Interviewer: The target is a lipocalin family protein from Flavobacterium sp.

Target sequence: MKSNLKKLFLIVTVCTTIIACSGGDDSSIVPLNQSENQLVGSWESLTTPHPNGNNNPNTYYRSFFTFRSDRTGINGFNEVISPVDQFSESNNIKWKATNTTITVTYEDNTEETGNYELLDANRLRGTFANGVVLTYTRQ

Starting binder sequence: MDEFEEIKRLIEAALKGEISISEVREALEEFFKKHKHTKGKNYALLLYMVDDEQRKLLLEELAKIVEKLQKEKEKQ

Predicted starting complex, target first:
């Protein structure tokens, strides 16, 4: 029943350590542009899974980002069988944005640039490679 | 069969419906963790959040990521 709690505890511990290590170096020097200021905060997209053949209405997946004003952040994923998280995955990130793109850099230096549109103050539409679209709600 | 060819085979099998999305995601997550490729790992996790049409596009993108990684390692 509480397997997601153990996974969440492990991931939180790793993320906390990484965040502390990354927060002291270069990110405080570069001011945010206007688009970046609008993105600061926490964002979540929830969806019912579309696996091969199983659409259980109590199961959903969560994708999330937190963008901080020092250009650090986290992204992550959860599987939830309501109301209990089954697993959690998170990563420390660095981020930057233009008026149309967000670039996220992971600790292993892989990098993703996606298109985005602020639909309003609380909704962010992101387009991942080749047209995969998710809409995030500000938390 | 080397690990890059095996992963590409599993992606093709998933595209054909011969294995579940759960199975191919697990293999991809393990593969990308081994190769320290967080973007690929995150894209594998997105397979759960997309419909059938987007899942096909995402699996095709994952295959391209694997191929690019394979070519990068061959140049080293």
């Amino acid at each position: 029943m509480k397997s997601n709690l153990k996974k969440l505890f492990l991931i939180v511990t790793v993320c906390t350590t990484i965040i502390a290590c990354s927060g002291g170096d270069d990110s405080s020097i570069v001011p945010l542009n206007q688009s970046e200021n609008q993105l600061v905060g926490s964002w979540e997209s929830l969806t019912t899974p579309h696996p091969n053949g199983n659409n259980n209405p109590n199961t959903y997946y969560r994708s999330f980002f937190t963008f901080r004003s020092d250009r650090t952040g986290i992204n992550g994923f959860n599987e939830v069988i309501s109301p209990v998280d089954q697993f959690s995955e998170s990563n420390n990130i660095k981020w930057k944005a233009t008026n149309t793109t967000i670039t996220v850099t992971y600790e292993d230096n892989t990098e993703e640039t996606g298109n985005y549109e602020l639909l309003d103050a609380n909704r962010l539409r992101g387009t991942f490679a080749n047209g995969v679209v998710l809409t995030y709600t500000r938390q | 069969m080397d690990e890059f060819e095996e992963i590409k085979r599993l992606i093709e099998a998933a595209l054909k419906g011969e294995i579940s999305i759960s199975e191919v995601r697990e293999a991809l997550e393990e593969f990308f963790k081994k190769h320290k490729h967080t973007k690929g790992k995150n894209y594998a996790l997105l397979l759960y959040m997309v419909d059938d049409e987007q899942r096909k596009l995402l699996l095709e993108e994952l295959a391209k990521i694997v191929e690019k990684l394979q070519k990068e390692k061959e140049k080293q």

All structures and binding effects discussed here are computed predictions, not measurements.

Does changing the binder's leucine 58 to arginine weaken binding?

Designer: Yes, it is predicted to weaken it greatly. Leu58, on the fourth helix, rests against the target's Val132, whereas the variant has no reliable placement on the target. A charged side chain probably suits that nonpolar contact poorly.

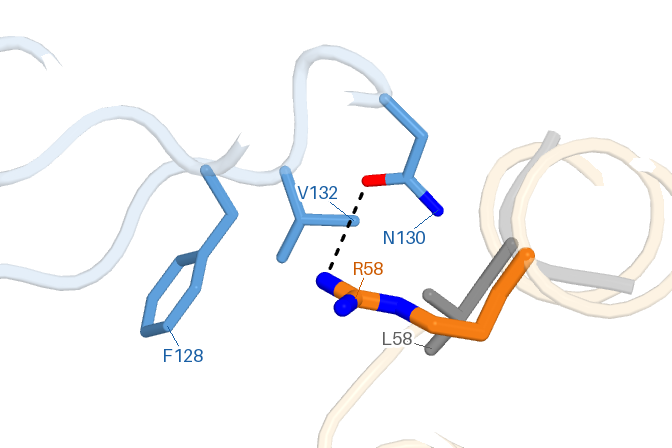
Leucine 58 to arginine near the target's Phe128, Asn130 and Val132, with the old side chain gray, the new one orange and target residues blue. Dashes in these pictures mark polar contacts in a single prediction; the description keeps to bonds found in a majority of the models.

Interviewer: Is tyrosine 48 to methionine likely to gain or lose affinity?

Designer: It is likely to gain. Both side chains lie against the target's Tyr61 from the third helix, so the contacts don't explain the improvement, though flexible methionine may fit the ring more easily. This variant becomes the reference, the design that further substitutions build on and are compared with.

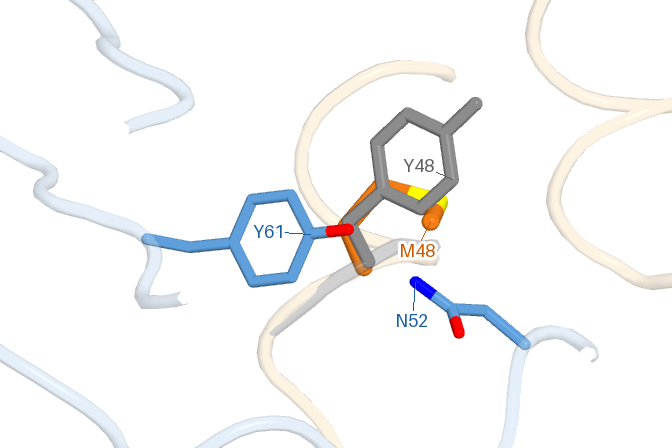
Tyrosine 48 to methionine, with the target's Asn52 and Tyr61.

Interviewer: How does a variant fare with threonine 38 to glutamine, tyrosine 43 to lysine, methionine 48 to isoleucine and glutamate 61 to tryptophan?

Designer: Far worse in the prediction, with no dependable bound structure. In the reference, Thr38 hydrogen-bonds to the target's Asp108, Tyr43 to its Glu112, and Met48 touches its Tyr61, while the binder's Glu61 only grazes Ala129. Several contacts are disturbed together, so no single substitution can be blamed.

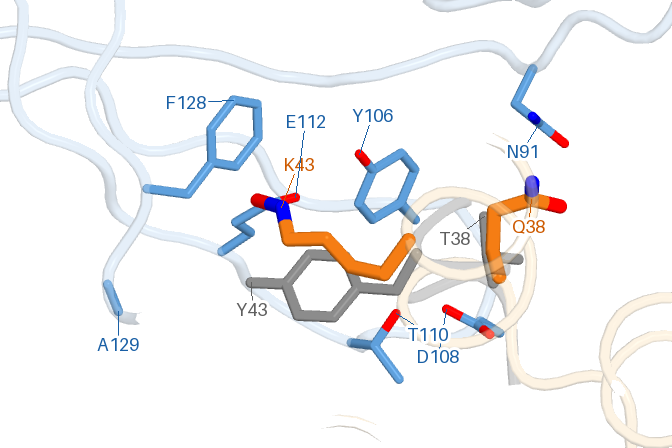
Threonine 38 to glutamine and tyrosine 43 to lysine, with target residues including Tyr106, Asp108 and Glu112.

Interviewer: Following glutamine 54 to glycine, how does the binder compare with the reference?

Designer: It is predicted to bind comparably, and the reference stays. Gln54, on the fourth helix, leans on the target's Val132, which glycine hardly reaches. The binder's Leu46 picks up Val132 and Leu134, perhaps offsetting this and other lost contacts.

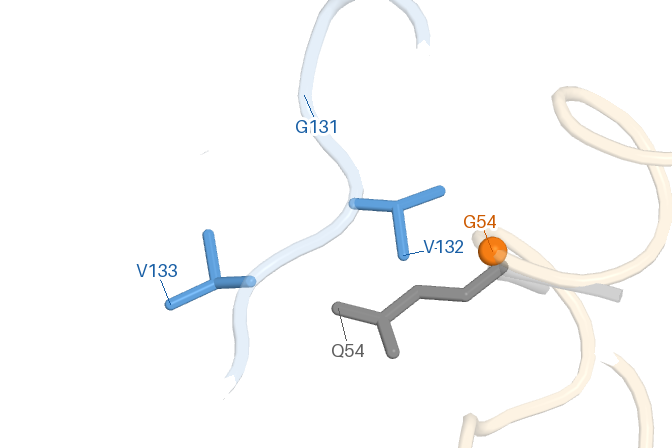
Glutamine 54 to glycine, with the target's Gly131, Val132 and Val133.

Interviewer: Should I expect a boost from serine 20 to glutamine, histidine 37 to aspartate, leucine 46 to valine and glutamine 54 to valine?

Designer: No, expect a steep decline, with no trustworthy pose. Ser20 has no steady contact, but His37 meets the target's Thr110, Leu46 its Phe77 and Phe128, and Gln54 its Val132. Valine may be too short for those rings, or aspartate unwelcome near the target's Asp108, but the effects can't be separated.

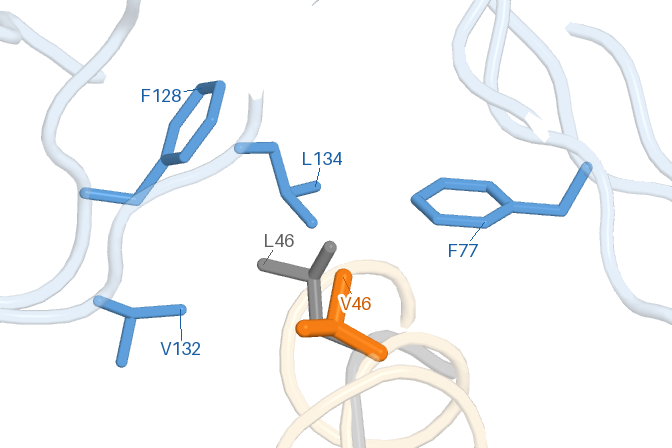
Leucine 46 to valine, laid onto the reference pose, with the target's Phe77, Phe128, Val132 and Leu134.

Interviewer: Does tyrosine 43 to lysine alone weaken binding?

Designer: Yes, in the prediction it does. Tyr43, on the third helix, hydrogen-bonds to the target's Glu112 and packs against both it and Ala129. Lysine forms a salt bridge with Glu112 but loses the packing, which suggests that charge pairing cannot replace the ring.

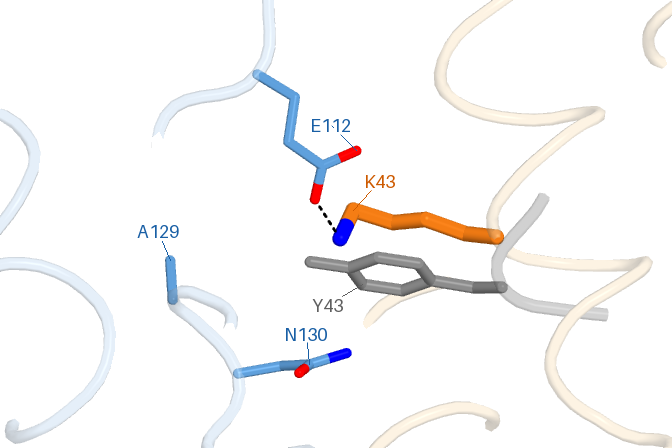
Tyrosine 43 to lysine, with the target's Glu112, Ala129 and Asn130.

Interviewer: Would affinity rise or fall with glutamate 29 to asparagine, leucine 46 to valine, valine 50 to histidine and glutamine 54 to leucine?

Designer: It is likely to fall sharply, and the pose becomes uncertain. In the reference, Glu29 sits near the target's like-charged Glu89, Val50 makes a backbone hydrogen bond to the target's His50, and Gln54 touches its Val132. Shortening the binder's Leu46 beside Phe77 and Phe128 is again a suspect, but it isn't isolated.

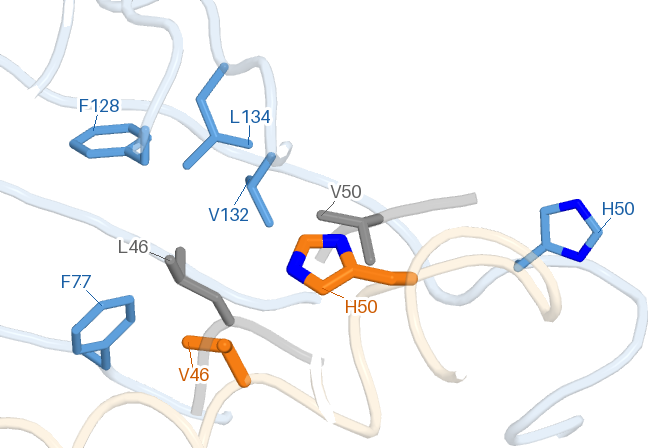
Leucine 46 to valine and valine 50 to histidine, with target residues including His50, Phe77 and Phe128.

Interviewer: How does leucine 45 to phenylalanine fare?

Designer: It is predicted to fare worse. Leu45, on the third helix, contacts the target's Phe77, Phe87 and Glu89. The ring keeps Phe77 but trades the others for Tyr61, Asn78 and Glu79, and the binder's Lys33 loses its salt bridge to Glu89. In this setting, the new contacts apparently don't repay the losses.

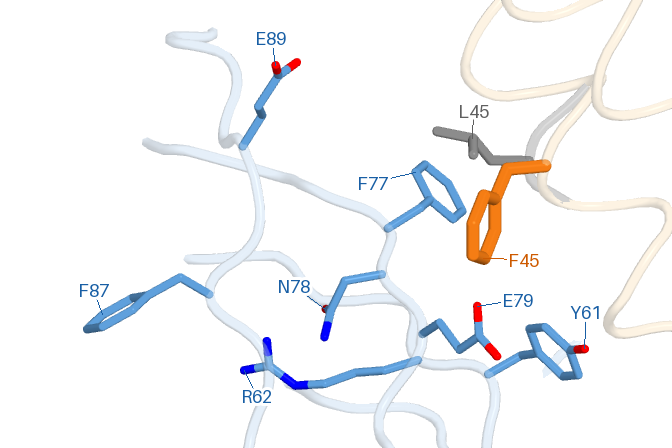
Leucine 45 to phenylalanine, with target residues including Tyr61, Phe77, Phe87 and Glu89.

Interviewer: After methionine 49 to phenylalanine, how does binding compare?

Designer: It is modelled as worse than the reference. Met49, in the loop after the third helix, nestles among the target's Ser45, Thr47, Tyr61, Arg62, Ser63, Phe77 and Leu134. Phenylalanine keeps most of these but loses Ser45 and a backbone hydrogen bond to the target's His50, while the binder's Leu46 leaves Phe128. A rigid ring may fit this site less well than a flexible chain.

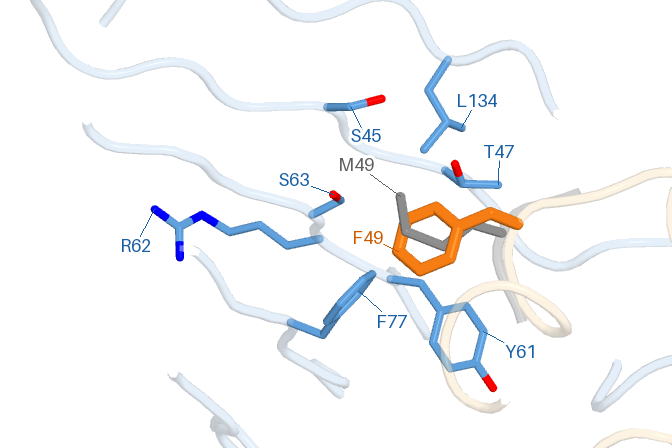
Methionine 49 to phenylalanine, with target residues including Ser45, Thr47, Tyr61 and Phe77.

Interviewer: Should I expect a boost from leucine 45 to phenylalanine, glutamine 54 to isoleucine, arginine 55 to leucine and leucine 58 to isoleucine?

Designer: No, expect a large decline. The binder shifts, and Phe45 retains only the target's Phe77. Position 54 moves from Val132 to the target's Lys7 and Asn130, while positions 55 and 58 lose their faint contacts. The binder's His37 and Lys39 also let go of Thr110. Which substitution drives the shift is unclear.

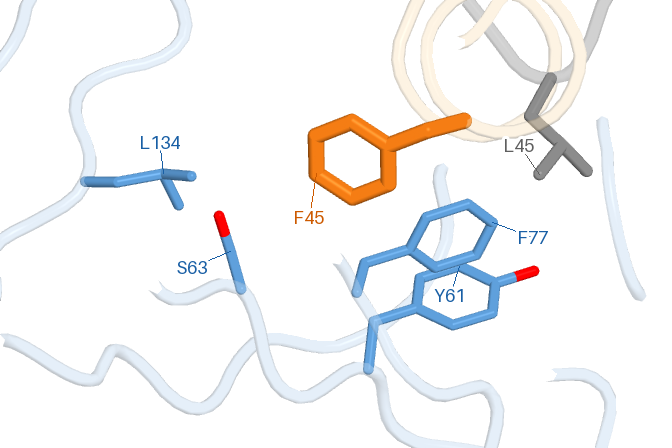
Leucine 45 to phenylalanine, with the old binder laid onto the new pose beside the target's Tyr61, Ser63, Phe77 and Leu134.

Interviewer: Is binding weakened by threonine 38 to serine, lysine 39 to leucine, leucine 45 to phenylalanine and arginine 55 to lysine?

Designer: No, predicted binding looks unaffected, so the reference stays. Ser38 keeps the hydrogen bonds to the target's Asp108, Leu39 adds packing on Tyr106 and Glu112, and Phe45 meets Tyr61, Phe77 and Asn78. Position 55 loses only a marginal contact. Since Phe45 alone is unfavorable, something here seems to compensate.

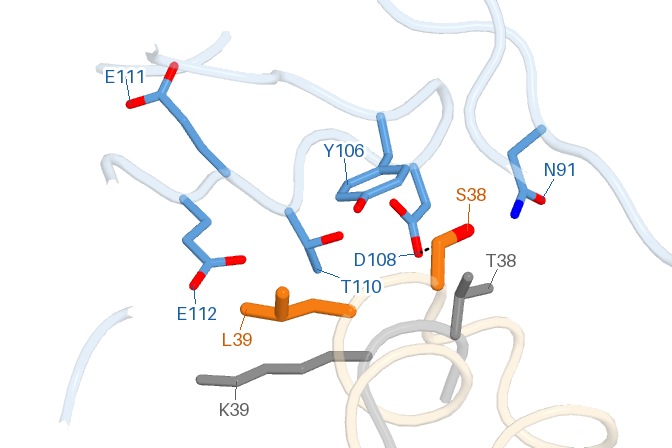
Threonine 38 to serine and lysine 39 to leucine, with target residues including Tyr106, Asp108, Thr110 and Glu112.

Interviewer: Is lysine 39 to leucine by itself likely to gain or lose affinity?

Designer: It is likely to lose. Leucine, early in the third helix, touches the target's Glu112, but the backbone hydrogen bond to Thr110 disappears. The binder's His37 also loses Thr110, and Leu45 loses Phe87 and Glu89. The hydrogen bond survives in the previous variant, so leucine's effect appears to depend on its surroundings.

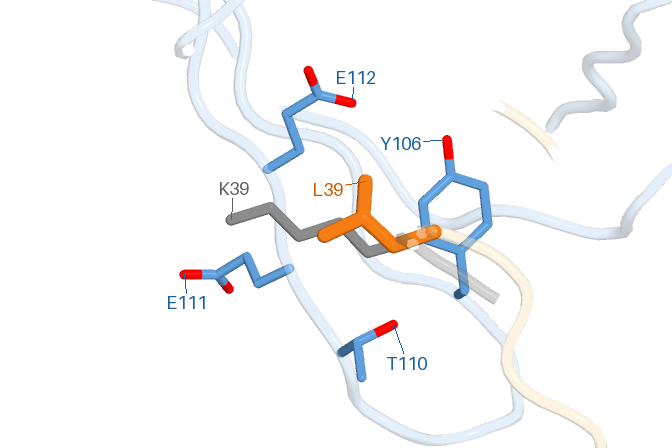
Lysine 39 to leucine, with the target's Tyr106, Thr110, Glu111 and Glu112.

Interviewer: How does asparagine 42 to phenylalanine fare?

Designer: It fares better in the prediction and becomes the reference. Asn42, on the third helix, touches the target's Phe77 and hydrogen-bonds to Tyr106. Phenylalanine instead reaches Phe65, Asn75 and Phe128. Filling this aromatic patch plausibly outweighs the lost hydrogen bond.

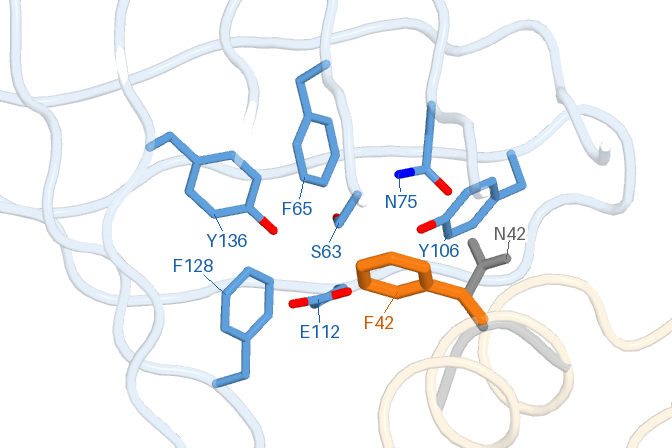
Asparagine 42 to phenylalanine, with target residues including Phe65, Asn75, Tyr106 and Phe128.

Interviewer: Following methionine 48 to glutamate, how does the binder compare?

Designer: It is predicted to bind far worse, with no convincing pose. Methionine, like the original tyrosine, offers the target's Tyr61 an uncharged surface. A carboxylate there would probably shed water without finding a compensating partner.

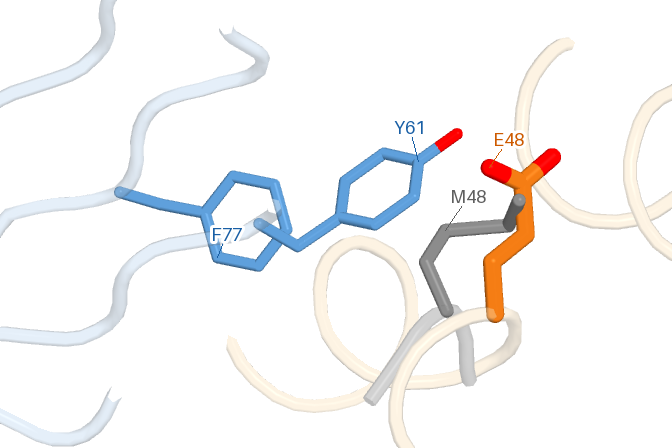
Methionine 48 to glutamate, laid onto the reference pose, with the target's Tyr61 and Phe77.

Interviewer: Should I expect a boost from lysine 39 to arginine, leucine 45 to alanine, leucine 57 to methionine and lysine 64 to arginine?

Designer: No, expect a decline. Arg39 adds a salt bridge to the target's Glu112, Met57 settles against Asn130 and Gly131, and position 64 still has no steady contact. Ala45, however, keeps only Phe77, giving up Phe87 and Glu89. That lost packing is a plausible cause, though it isn't tested alone.

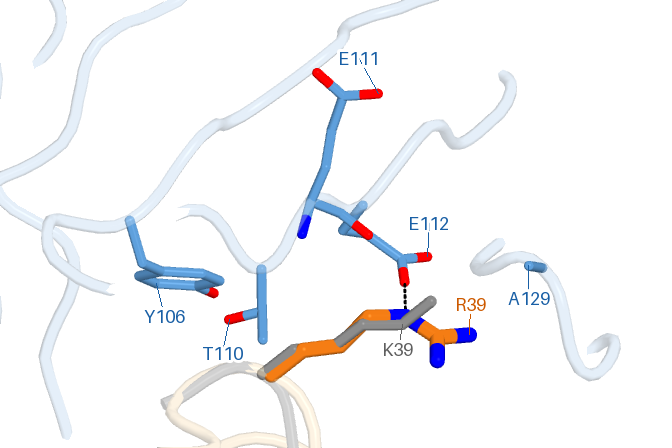
Lysine 39 to arginine, with target residues including Tyr106, Thr110, Glu111 and Glu112.

Interviewer: Do glutamate 29 to arginine, histidine 37 to alanine, tyrosine 43 to alanine and leucine 57 to isoleucine weaken binding?

Designer: Yes, they are predicted to. Arg29 turns a likely repulsion from the target's Glu89 into a salt bridge, and position 57 still just brushes Asn130. But Ala37 loses Thr110 and a backbone hydrogen bond to Asp108, and Ala43 loses Glu112. Those losses may outweigh the better charge match.

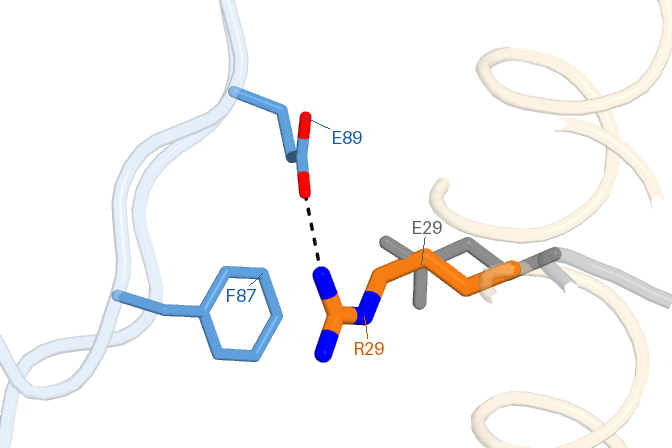
Glutamate 29 to arginine, with the target's Phe87 and Glu89.

Interviewer: Is affinity likely to rise or fall with glutamate 26 to arginine, lysine 39 to leucine, leucine 45 to phenylalanine and leucine 57 to lysine?

Designer: It is likely to rise, and this becomes the reference. Leu39 packs on the target's Tyr106 and Glu112 while keeping the backbone bond to Thr110. Phe45 holds Phe77 and Phe87 and gains Tyr61, Asn78 and Glu79. Arg26 has no steady contact and Lys57 only skims Gly131, though the binder's Arg25 now pairs with Glu79. Leu39 and Phe45 are each unfavorable alone in the earlier reference, so the credit goes to the combination, perhaps helped by Phe42.

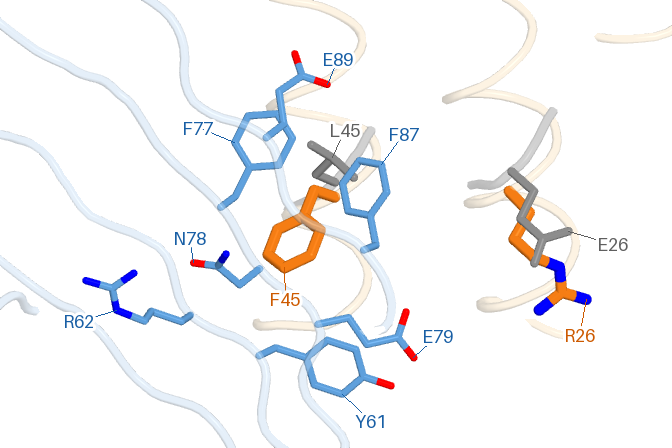
Leucine 45 to phenylalanine and glutamate 26 to arginine, with target residues including Tyr61, Phe77, Glu79 and Phe87.

Interviewer: How does threonine 38 to serine fare?

Designer: About equally in the prediction, so Thr38 stays. Serine loses the target's Asn91 but keeps Tyr106 and both hydrogen bonds to Asp108. The hydroxyl and backbone seem to matter more than the methyl group.

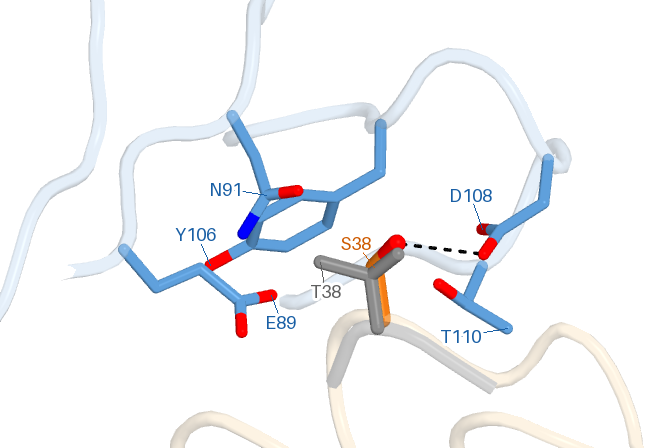
Threonine 38 to serine, with target residues including Asn91, Tyr106 and Asp108.

Interviewer: Which design is best overall?

Designer: The one carrying Arg26, Leu39, Phe42, Phe45, Met48 and Lys57. It has a confidently modelled interface and is predicted to bind far better than the starting binder.

Its sequence: MDEFEEIKRLIEAALKGEISISEVRRALEEFFKKHKHTLGKFYAFLLMMVDDEQRKKLLEELAKIVEKLQKEKEKQ

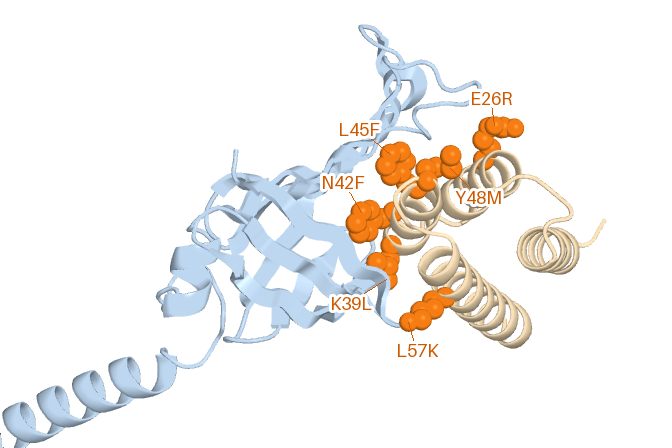
The final complex, with the target pale blue, the binder pale orange and side chains that differ from the start as orange spheres.

Interviewer: What does this target want from a binder?

Designer: The predictions favor an interface carried by the third helix and the loop after it, with nonpolar side chains against the target's aromatic strands. That means phenylalanine at binder position 42 for Phe65 and Phe128, methionine at 48 for Tyr61, and flexible methionine at 49. Leucine at 46 looks worth keeping, although it is never changed alone. Phenylalanine at 45 and leucine at 39 are favored only together with other substitutions.

For the polar contacts, they favor a small hydroxyl side chain at 38 for the target's Asp108, a backbone hydrogen bond from 39 to Thr110, and tyrosine at 43 for Glu112. They disfavor glutamate at 48, arginine in place of leucine at 58, a ring at 49, and giving up packing to gain a salt bridge.